# Shaping a nanobody against a bacterial phytanoyl-CoA dioxygenase

The surface this nanobody covers on bacterial phytanoyl-CoA dioxygenase is made of strands, loops and a short stretch of helix. It mixes nonpolar side chains with charged ones and exposed backbone.

Target sequence: MDTDCIAHEETFLKLFESKKLFSFFEMYFNERALTFDHKWLRAIFPGGYIGLHFDNVYMGRGSGQVHTVWNPIGDINTELGTLVVNVGSHQKRKNQLIESYGMIDVDRDNMEGWYSHDPREYTEKYGGQWQTSNINADDIIIITMFTMHCSTLNVTDGNRYSRDIRFQPASDSVDERWYGKDRFGHPAFCFGFRRLRSHQ

Starting nanobody: EVQLVESGGGLVQPGGSLRLSCTTSTSISPFYYVGWYRQAPGKQRELVASIEIFDIIYYADSMKGRFTISRDNARNTVFLEMNNLTTEDTAVYYCNARPPIGPYKTEPYWGQGTQVTVSS

The two are predicted to dock like this:
Amino acid sequence: MDTDCIAHEETFLKLFESKKLFSFFEMYFNERALTFDHKWLRAIFPGGYIGLHFDNVYMGRGSGQVHTVWNPIGDINTELGTLVVNVGSHQKRKNQLIESYGMIDVDRDNMEGWYSHDPREYTEKYGGQWQTSNINADDIIIITMFTMHCSTLNVTDGNRYSRDIRFQPASDSVDERWYGKDRFGHPAFCFGFRRLRSHQ
Amino acid sequence: EVQLVESGGGLVQPGGSLRLSCTTSTSISPFYYVGWYRQAPGKQRELVASIEIFDIIYYADSMKGRFTISRDNARNTVFLEMNNLTTEDTAVYYCNARPPIGPYKTEPYWGQGTQVTVSS
């Protein structure tokens, strides 16, 4: 059973309140939850898309149990650049990907963090299916650090906006780039990098 | 530079069928998006159907059930099968391809179009 994505459950798609999200994750982790202080706003401009990646390459200096709550800002359909996720990858082959591409740290390695612009390369090697839907403004999607994902192409004249919020077990180590009083104040984490740029 | 050549247009009676082809000068395997558009005289160009690199297919509401988009990467060709045609389908049909120029952007290319005329 693939547990990389908790997307599209009606109850999860309607979770919108911060208190409800904490209650959900504390029940899910069976311990106290921690959310990152940094919040992500993403934009896809006309003619744009977000390339294939998983999030560990951006926030892998702490817990491996970070979960992303993806929130649309407005209704998002396939013409606007909706979220696309891979479900059902071959676990043993995916472990090889985690030990290669997954060892990238975009800030240490000065890289953009995408795996490939051709998602068929991924499915040919690792299997799974690409899943997406039209997403209503009140929906949420929850993915893990190792869920391969990307977007459809924005072929409209409008912008696609979304927001990412991250949760982890409070007992796990934290990636200090995204949490703490001095996040982005630490010299190693502040140089020339922000995840809240409109073009991710 | 990518060149697109549409073909397969022509004159057909109502209720008839046509198969349009869009052939590219380079491989279509890396193209993130290929779409069929049409423009009738005096009207704006409108999306008819599209296929993305994930094989995610879109059809405009009025084309659902009548039109089928597909691609053949080995022949660098995207097809539009059009069935049960009506005079409202008379237009110039254009192919649009949008190859990636990085992990965040694509660049659009258009063909010169092929005429479809449905005449009773």

All structures and binding effects here are computed, and only experiments could confirm them. Residues are numbered sequentially along each chain, not by an antibody scheme. Each variant is built on and compared with the template, meaning the best design so far.

## 1. I56F/R98Y

Problem: Does I56F/R98Y sacrifice binding strength?

Solution: No, predicted strength improves, and this variant becomes the template. In CDR2, I56 touches target T78 and T132, whereas F56 reaches target V84, W130, T132 and T152. In CDR3, Y98 keeps the arginine's contact with target L153, adds G47 and V155, and hydrogen-bonds to the V155 backbone. Both rings plausibly bury more nonpolar surface, but their contributions cannot be separated.

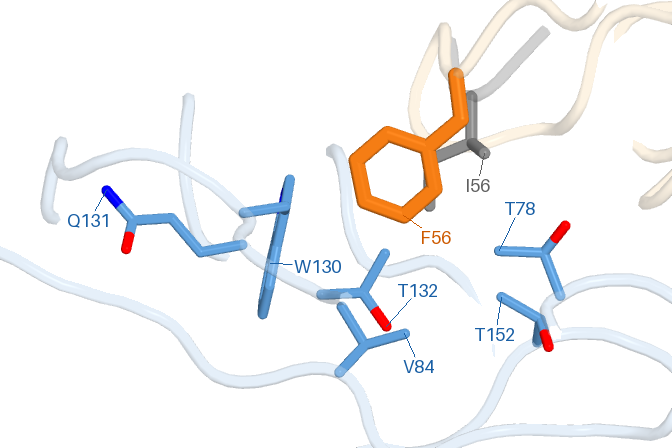
I56F, with the old side chain gray, the new one orange, and target residues including V84, W130 and T132 blue. Here and below, any dashes link polar atoms that lie close in one sampled model; the discussion ignores those that don't recur across predictions.

## 2. S29W/Y32M

Problem: Is binding lost with S29W/Y32M?

Solution: Yes, predicted binding declines sharply. In CDR1, S29 hydrogen-bonds to target R120, while tryptophan finds no lasting partner. Binder Y32 lies against target Y49, H117 and L153 and bonds to the H117 backbone; methionine, lacking both ring and hydroxyl, keeps only Y49. Either loss could matter, and the template stands.

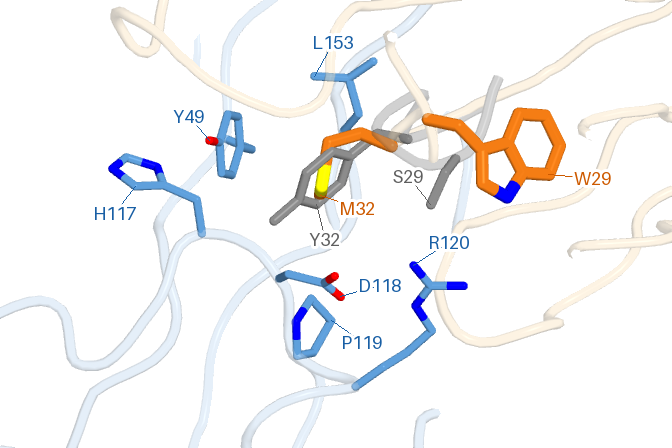
S29W and Y32M with target Y49, H117, R120 and L153.

## 3. Y33V/Y98W

Problem: Will Y33V/Y98W let the binder engage the target more strongly?

Solution: No, far less strongly in the prediction, so neither substitution is kept. In CDR1, V33 retains target V155 and adds L153. Binder W98 touches the same residues as the tyrosine but loses the hydrogen bond to the target's V155 backbone. That loss or a poorer fit of either side chain may contribute, though the contacts do not explain so large a drop.

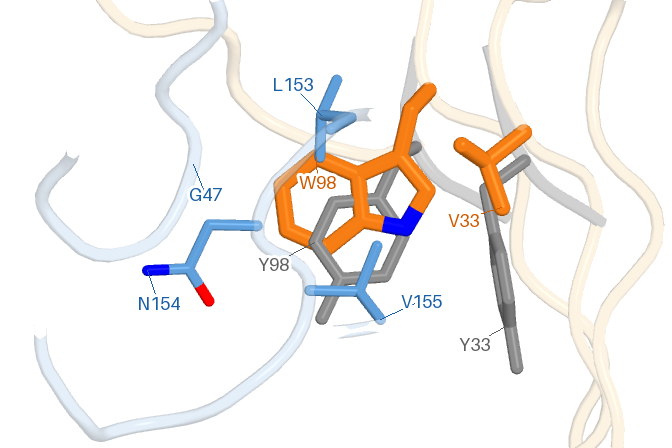
Y33V and Y98W near target G47, L153 and V155.

## 4. Y32F/P103H/Y104E

Problem: If Y32F/P103H/Y104E were adopted, would it be worth keeping for binding purposes?

Solution: No, modelled binding declines with it. Binder F32 still meets target Y49 and L153 but, without a hydroxyl, loses the bond to the H117 backbone. In CDR3, P103 only grazes the target, while Y104 rests on target W114, H117 and Q200. Neither replacement holds a contact, so the missing ring at 104 may add to the cost.

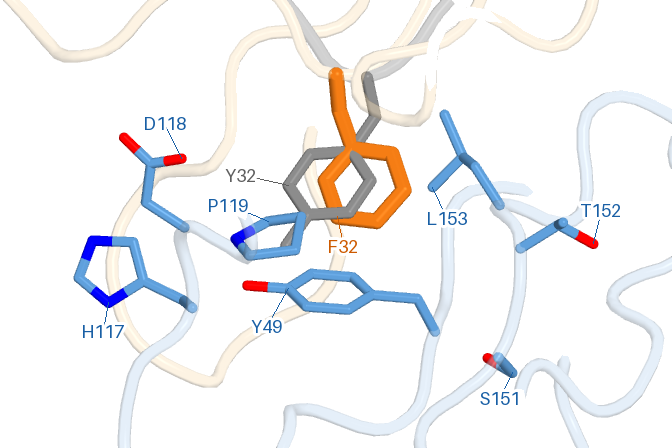
Y32F among target Y49, H117, T152 and L153.

## 5. Y98L/T106Y

Problem: Does Y98L/T106Y sacrifice binding strength?

Solution: Yes, predicted strength falls steeply, and the binder cannot be placed reliably. In the template, which stays, Y98 and T106 both cover target L153 and hydrogen-bond to the target backbone at V155 and G47, respectively. Leucine has no hydroxyl to offer, and tyrosine may be too bulky at 106, but these remain guesses without a dependable structure.

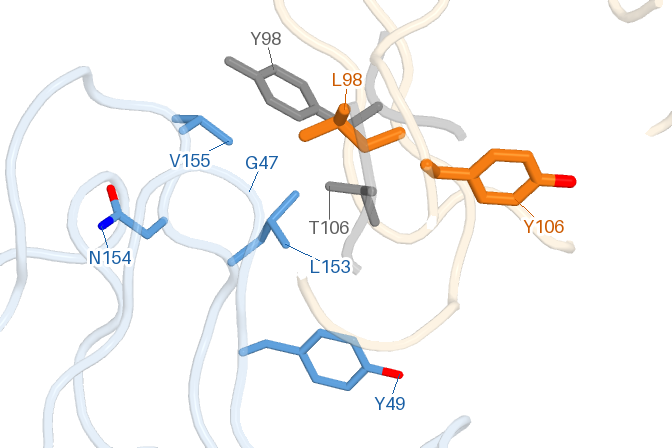
Y98L and T106Y with target G47, Y49, L153 and V155.

## 6. P30I/Y58W/T106R

Problem: Is binding lost with P30I/Y58W/T106R?

Solution: Yes, computed binding declines, and the variant is set aside. Binder R106 hydrogen-bonds to target Y49 but gives up the threonine's bonds to target G47 and its packing against L153. Binder position 30 loses a faint touch on target R120, and position 58 moves from brushing target E79 to resting on T78. Losing the hold on G47 is a plausible cause, though it is not isolated.

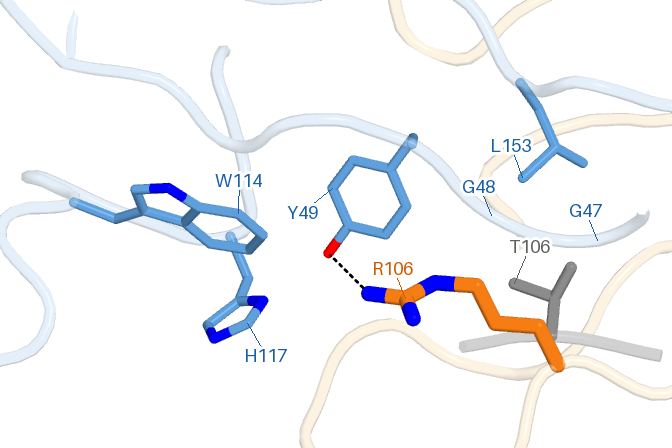
T106R beside target G47, Y49 and L153.

## 7. K105Y

Problem: Will K105Y let the binder engage the target more strongly?

Solution: No, it is predicted to engage about as strongly, so the template is unchanged. The CDR3 lysine skims target G47 and Y49, while tyrosine settles against G47. However, binder Y98 leaves G47, binder T106 loses a hydrogen bond to it, and binder Y104 leaves target H117. Gains and losses appear to cancel.

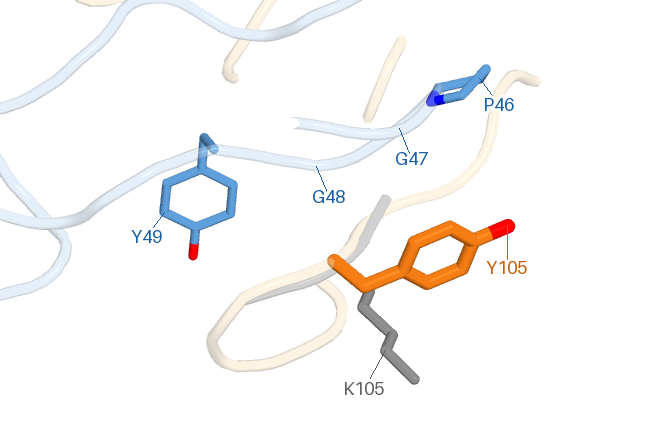
K105Y along target P46, G47, G48 and Y49.

## 8. Y32H/I53D

Problem: Would Y32H/I53D be worth keeping for binding purposes?

Solution: No, predicted binding declines severely, and no trustworthy arrangement of the complex emerges. In the template's CDR2, I53 lies against target P119 and R120. Aspartate might seem a partner for that arginine, but it removes nonpolar bulk and is costly to bury. Histidine at binder position 32 may also fall short of the target's H117 backbone.

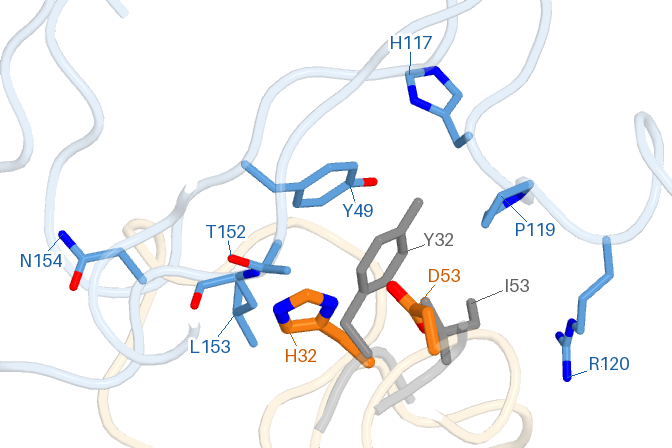
Y32H and I53D, laid onto the template's pose, with target Y49, H117, P119 and R120.

## 9. Y58N

Problem: Does Y58N sacrifice binding strength?

Solution: No, predicted strength is roughly preserved, and the template stays. In CDR2, tyrosine only brushes target E79, whereas asparagine hydrogen-bonds to it. Framework R71 of the binder also ceases to sit near the like-charged target R120. These gains may be offset by binder Y98 losing its contact with target G47 and its bond to V155.

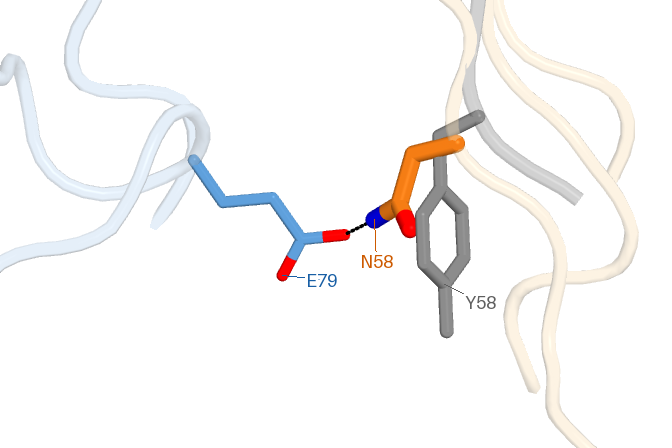
Y58N beside target E79.

## 10. Y33I/F54Y

Problem: Is binding lost with Y33I/F54Y?

Solution: Yes, modelled binding declines greatly, leaving the binder's placement uncertain. In the template's CDR2, F54 nestles among target V84, P119, W130, C150, S151 and T152. An added hydroxyl may find neither room nor a partner in this largely nonpolar pocket. Binder Y33, which leans on target V155, changes too, so the blame cannot be assigned. Both substitutions are dropped.

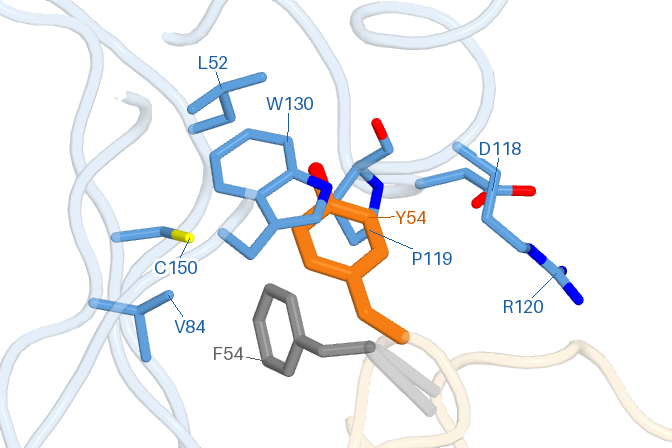
F54Y, overlaid on the template's pose, among target V84, P119, W130 and C150.

## 11. E52N/K105Y/T106S

Problem: Will E52N/K105Y/T106S let the binder engage the target more strongly?

Solution: Yes, more strongly by prediction, and all three substitutions enter the template. In CDR2, E52 rests on target T152, while N52 only skims T78 and T152. Binder Y105 makes firmer contact with target G47 than lysine does. Binder S106 keeps the backbone-to-backbone bond with G47 and the contact with target L153, though the side-chain bond goes.

Elsewhere, binder Y32 gains a hydrogen bond to target Y49, while binder Y98 loses its G47 contact and its bond to target V155. Since K105Y alone is neutral, the other substitutions or the combination probably matter. Removing a negative charge near target E79 is one possible benefit.

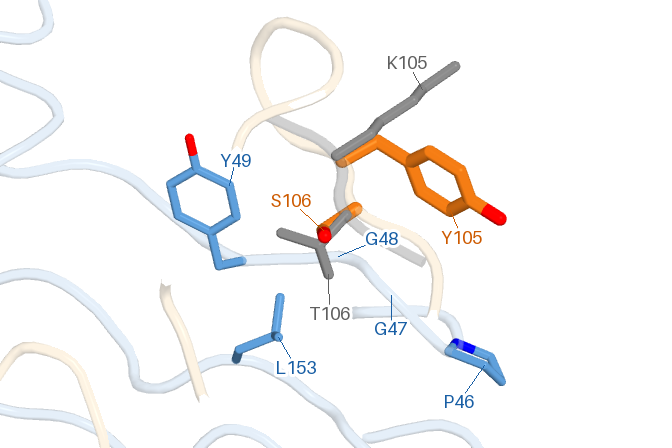
K105Y and T106S with target G47, Y49 and L153.

## 12. N52E/I53K

Problem: If N52E/I53K were adopted, would it be worth keeping?

Solution: No, expected binding drops steeply, with no reliable docking position. Glutamate replaces the lightly engaged N52, but earlier templates dock with E52, so suspicion falls more on lysine. It replaces the isoleucine lying on target P119 and could bring positive charge near target R120. Together with variant 8, this suggests that position 53 dislikes either charge.

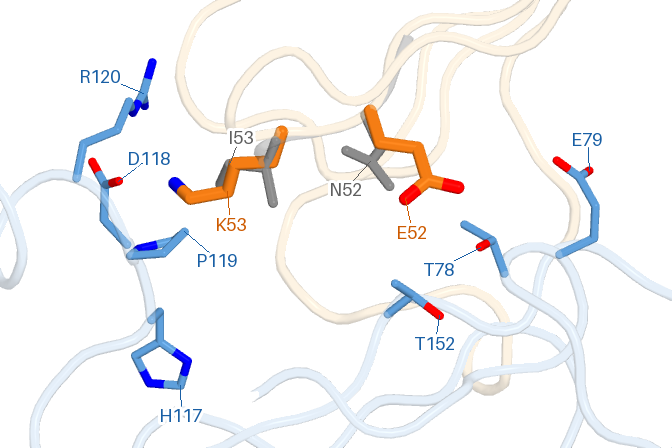
N52E and I53K, placed on the template's pose, with target E79, P119, R120 and T152.

## 13. Y58N

Problem: Does Y58N sacrifice binding strength in the current template?

Solution: No, predicted strength improves, and N58 is carried forward. Binder Y58 has no persistent contact here, and asparagine only grazes target E79, so the contacts hardly explain the gain. The same substitution is neutral in variant 9, which suggests that its value depends on the changes since made at binder positions 52, 105 and 106.

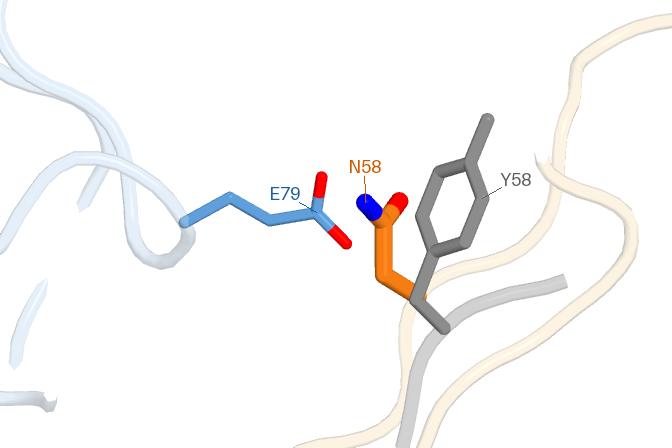
Y58N with target E79.

## 14. S29F/F56M

Problem: Is binding lost with S29F/F56M?

Solution: Yes, predicted binding declines heavily and the complex has no dependable geometry, so the template is retained. Flexible methionine may not reproduce the flat face that F56 presents to target V84, W130, T132 and T152. Binder S29 only lightly touches target R120, yet both variants with a large ring there fare badly, so it may share responsibility.

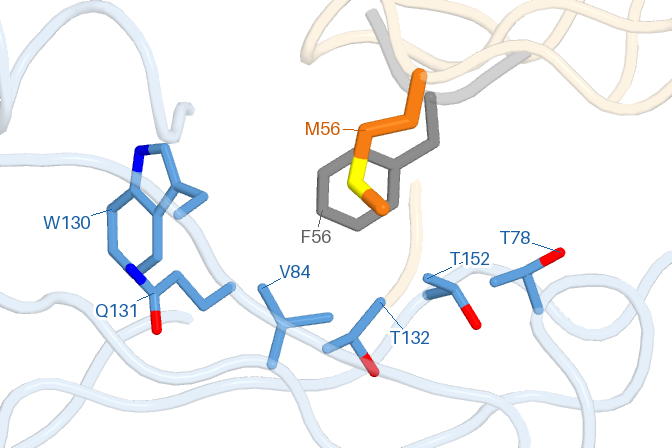
F56M, superimposed on the template's pose, with target V84, W130, T132 and T152.

## 15. P30N

Problem: Will P30N let the binder engage the target more strongly?

Solution: No, about as strongly in the prediction, and proline stays. In CDR1, P30 holds no steady contact, and asparagine merely brushes target D118. Binder Y33 picks up a contact with target E79 without evident benefit. Position 30 seems peripheral to the interface.

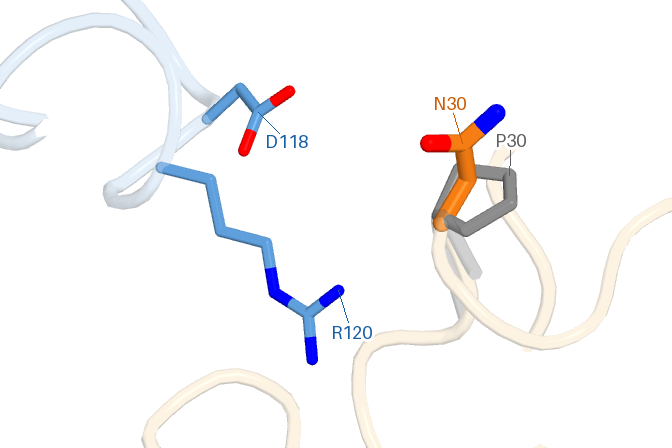
P30N near target D118 and R120.

## 16. F56I/N58Y/S106T

Problem: Would F56I/N58Y/S106T be worth keeping for binding purposes?

Solution: No, computed binding declines sharply when these starting residues return. Contacts at binder positions 58 and 106 are essentially unchanged. I56, however, just grazes target T132, giving up the ring's contacts with V84, W130 and T152. This points toward F56 as important, although variant 13 suggests that reversing N58 costs something too.

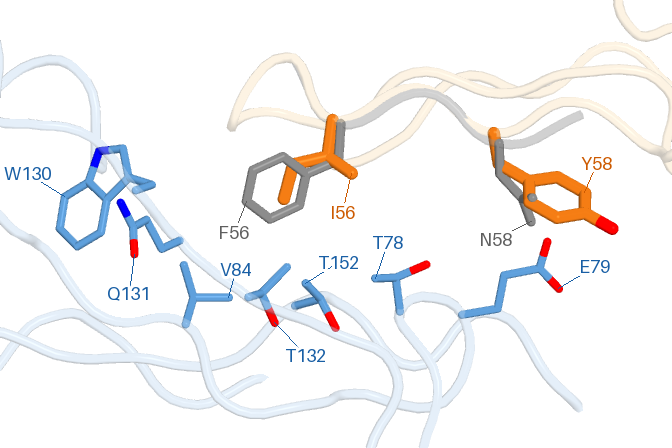
F56I and N58Y with target E79, V84, W130 and T132.

## What this target wants from a binder

The best design is variant 13, carrying E52N/I56F/Y58N/R98Y/K105Y/T106S. It is predicted to bind far better than the starting nanobody, through a confidently modelled interface.

Final nanobody: EVQLVESGGGLVQPGGSLRLSCTTSTSISPFYYVGWYRQAPGKQRELVASINIFDFINYADSMKGRFTISRDNARNTVFLEMNNLTTEDTAVYYCNAYPPIGPYYSEPYWGQGTQVTVSS

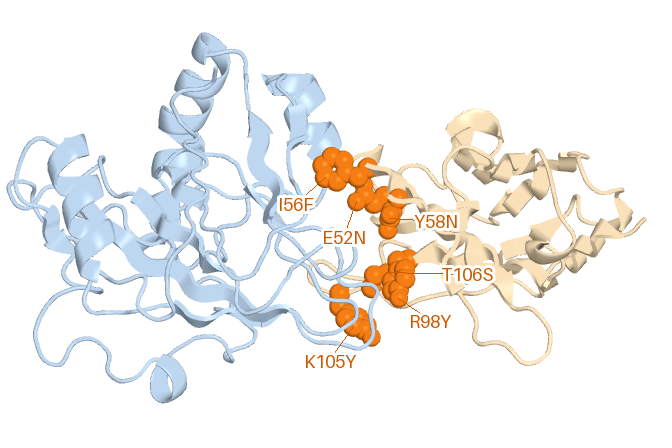
The whole final complex, with the target pale blue, the binder pale orange, and side chains that differ from the start as orange spheres.

The predictions favor a nonpolar CDR2 core: phenylalanines at 54 and 56 against target V84, W130 and T152, and isoleucine at 53 on target P119. Beside it they favor neutral asparagines at 52 and 58, with binder Y33 and S50 hydrogen-bonding to target E79.

On the target's loops, they favor tyrosines that both pack and hydrogen-bond. Binder Y32 meets target Y49, H117 and L153; binder Y98 meets target L153 and V155; and binder Y104 meets target E112 and W114. A small residue at binder position 106 preserves the backbone bond to target G47.

The predictions argue against charge at binder position 53, a hydroxyl at 54, a nonaromatic residue at 56, bulk at 29 or 106, and replacing the tyrosines at 32, 33, 98 or 104. Each of these cautions is inferred from substitutions made in combination.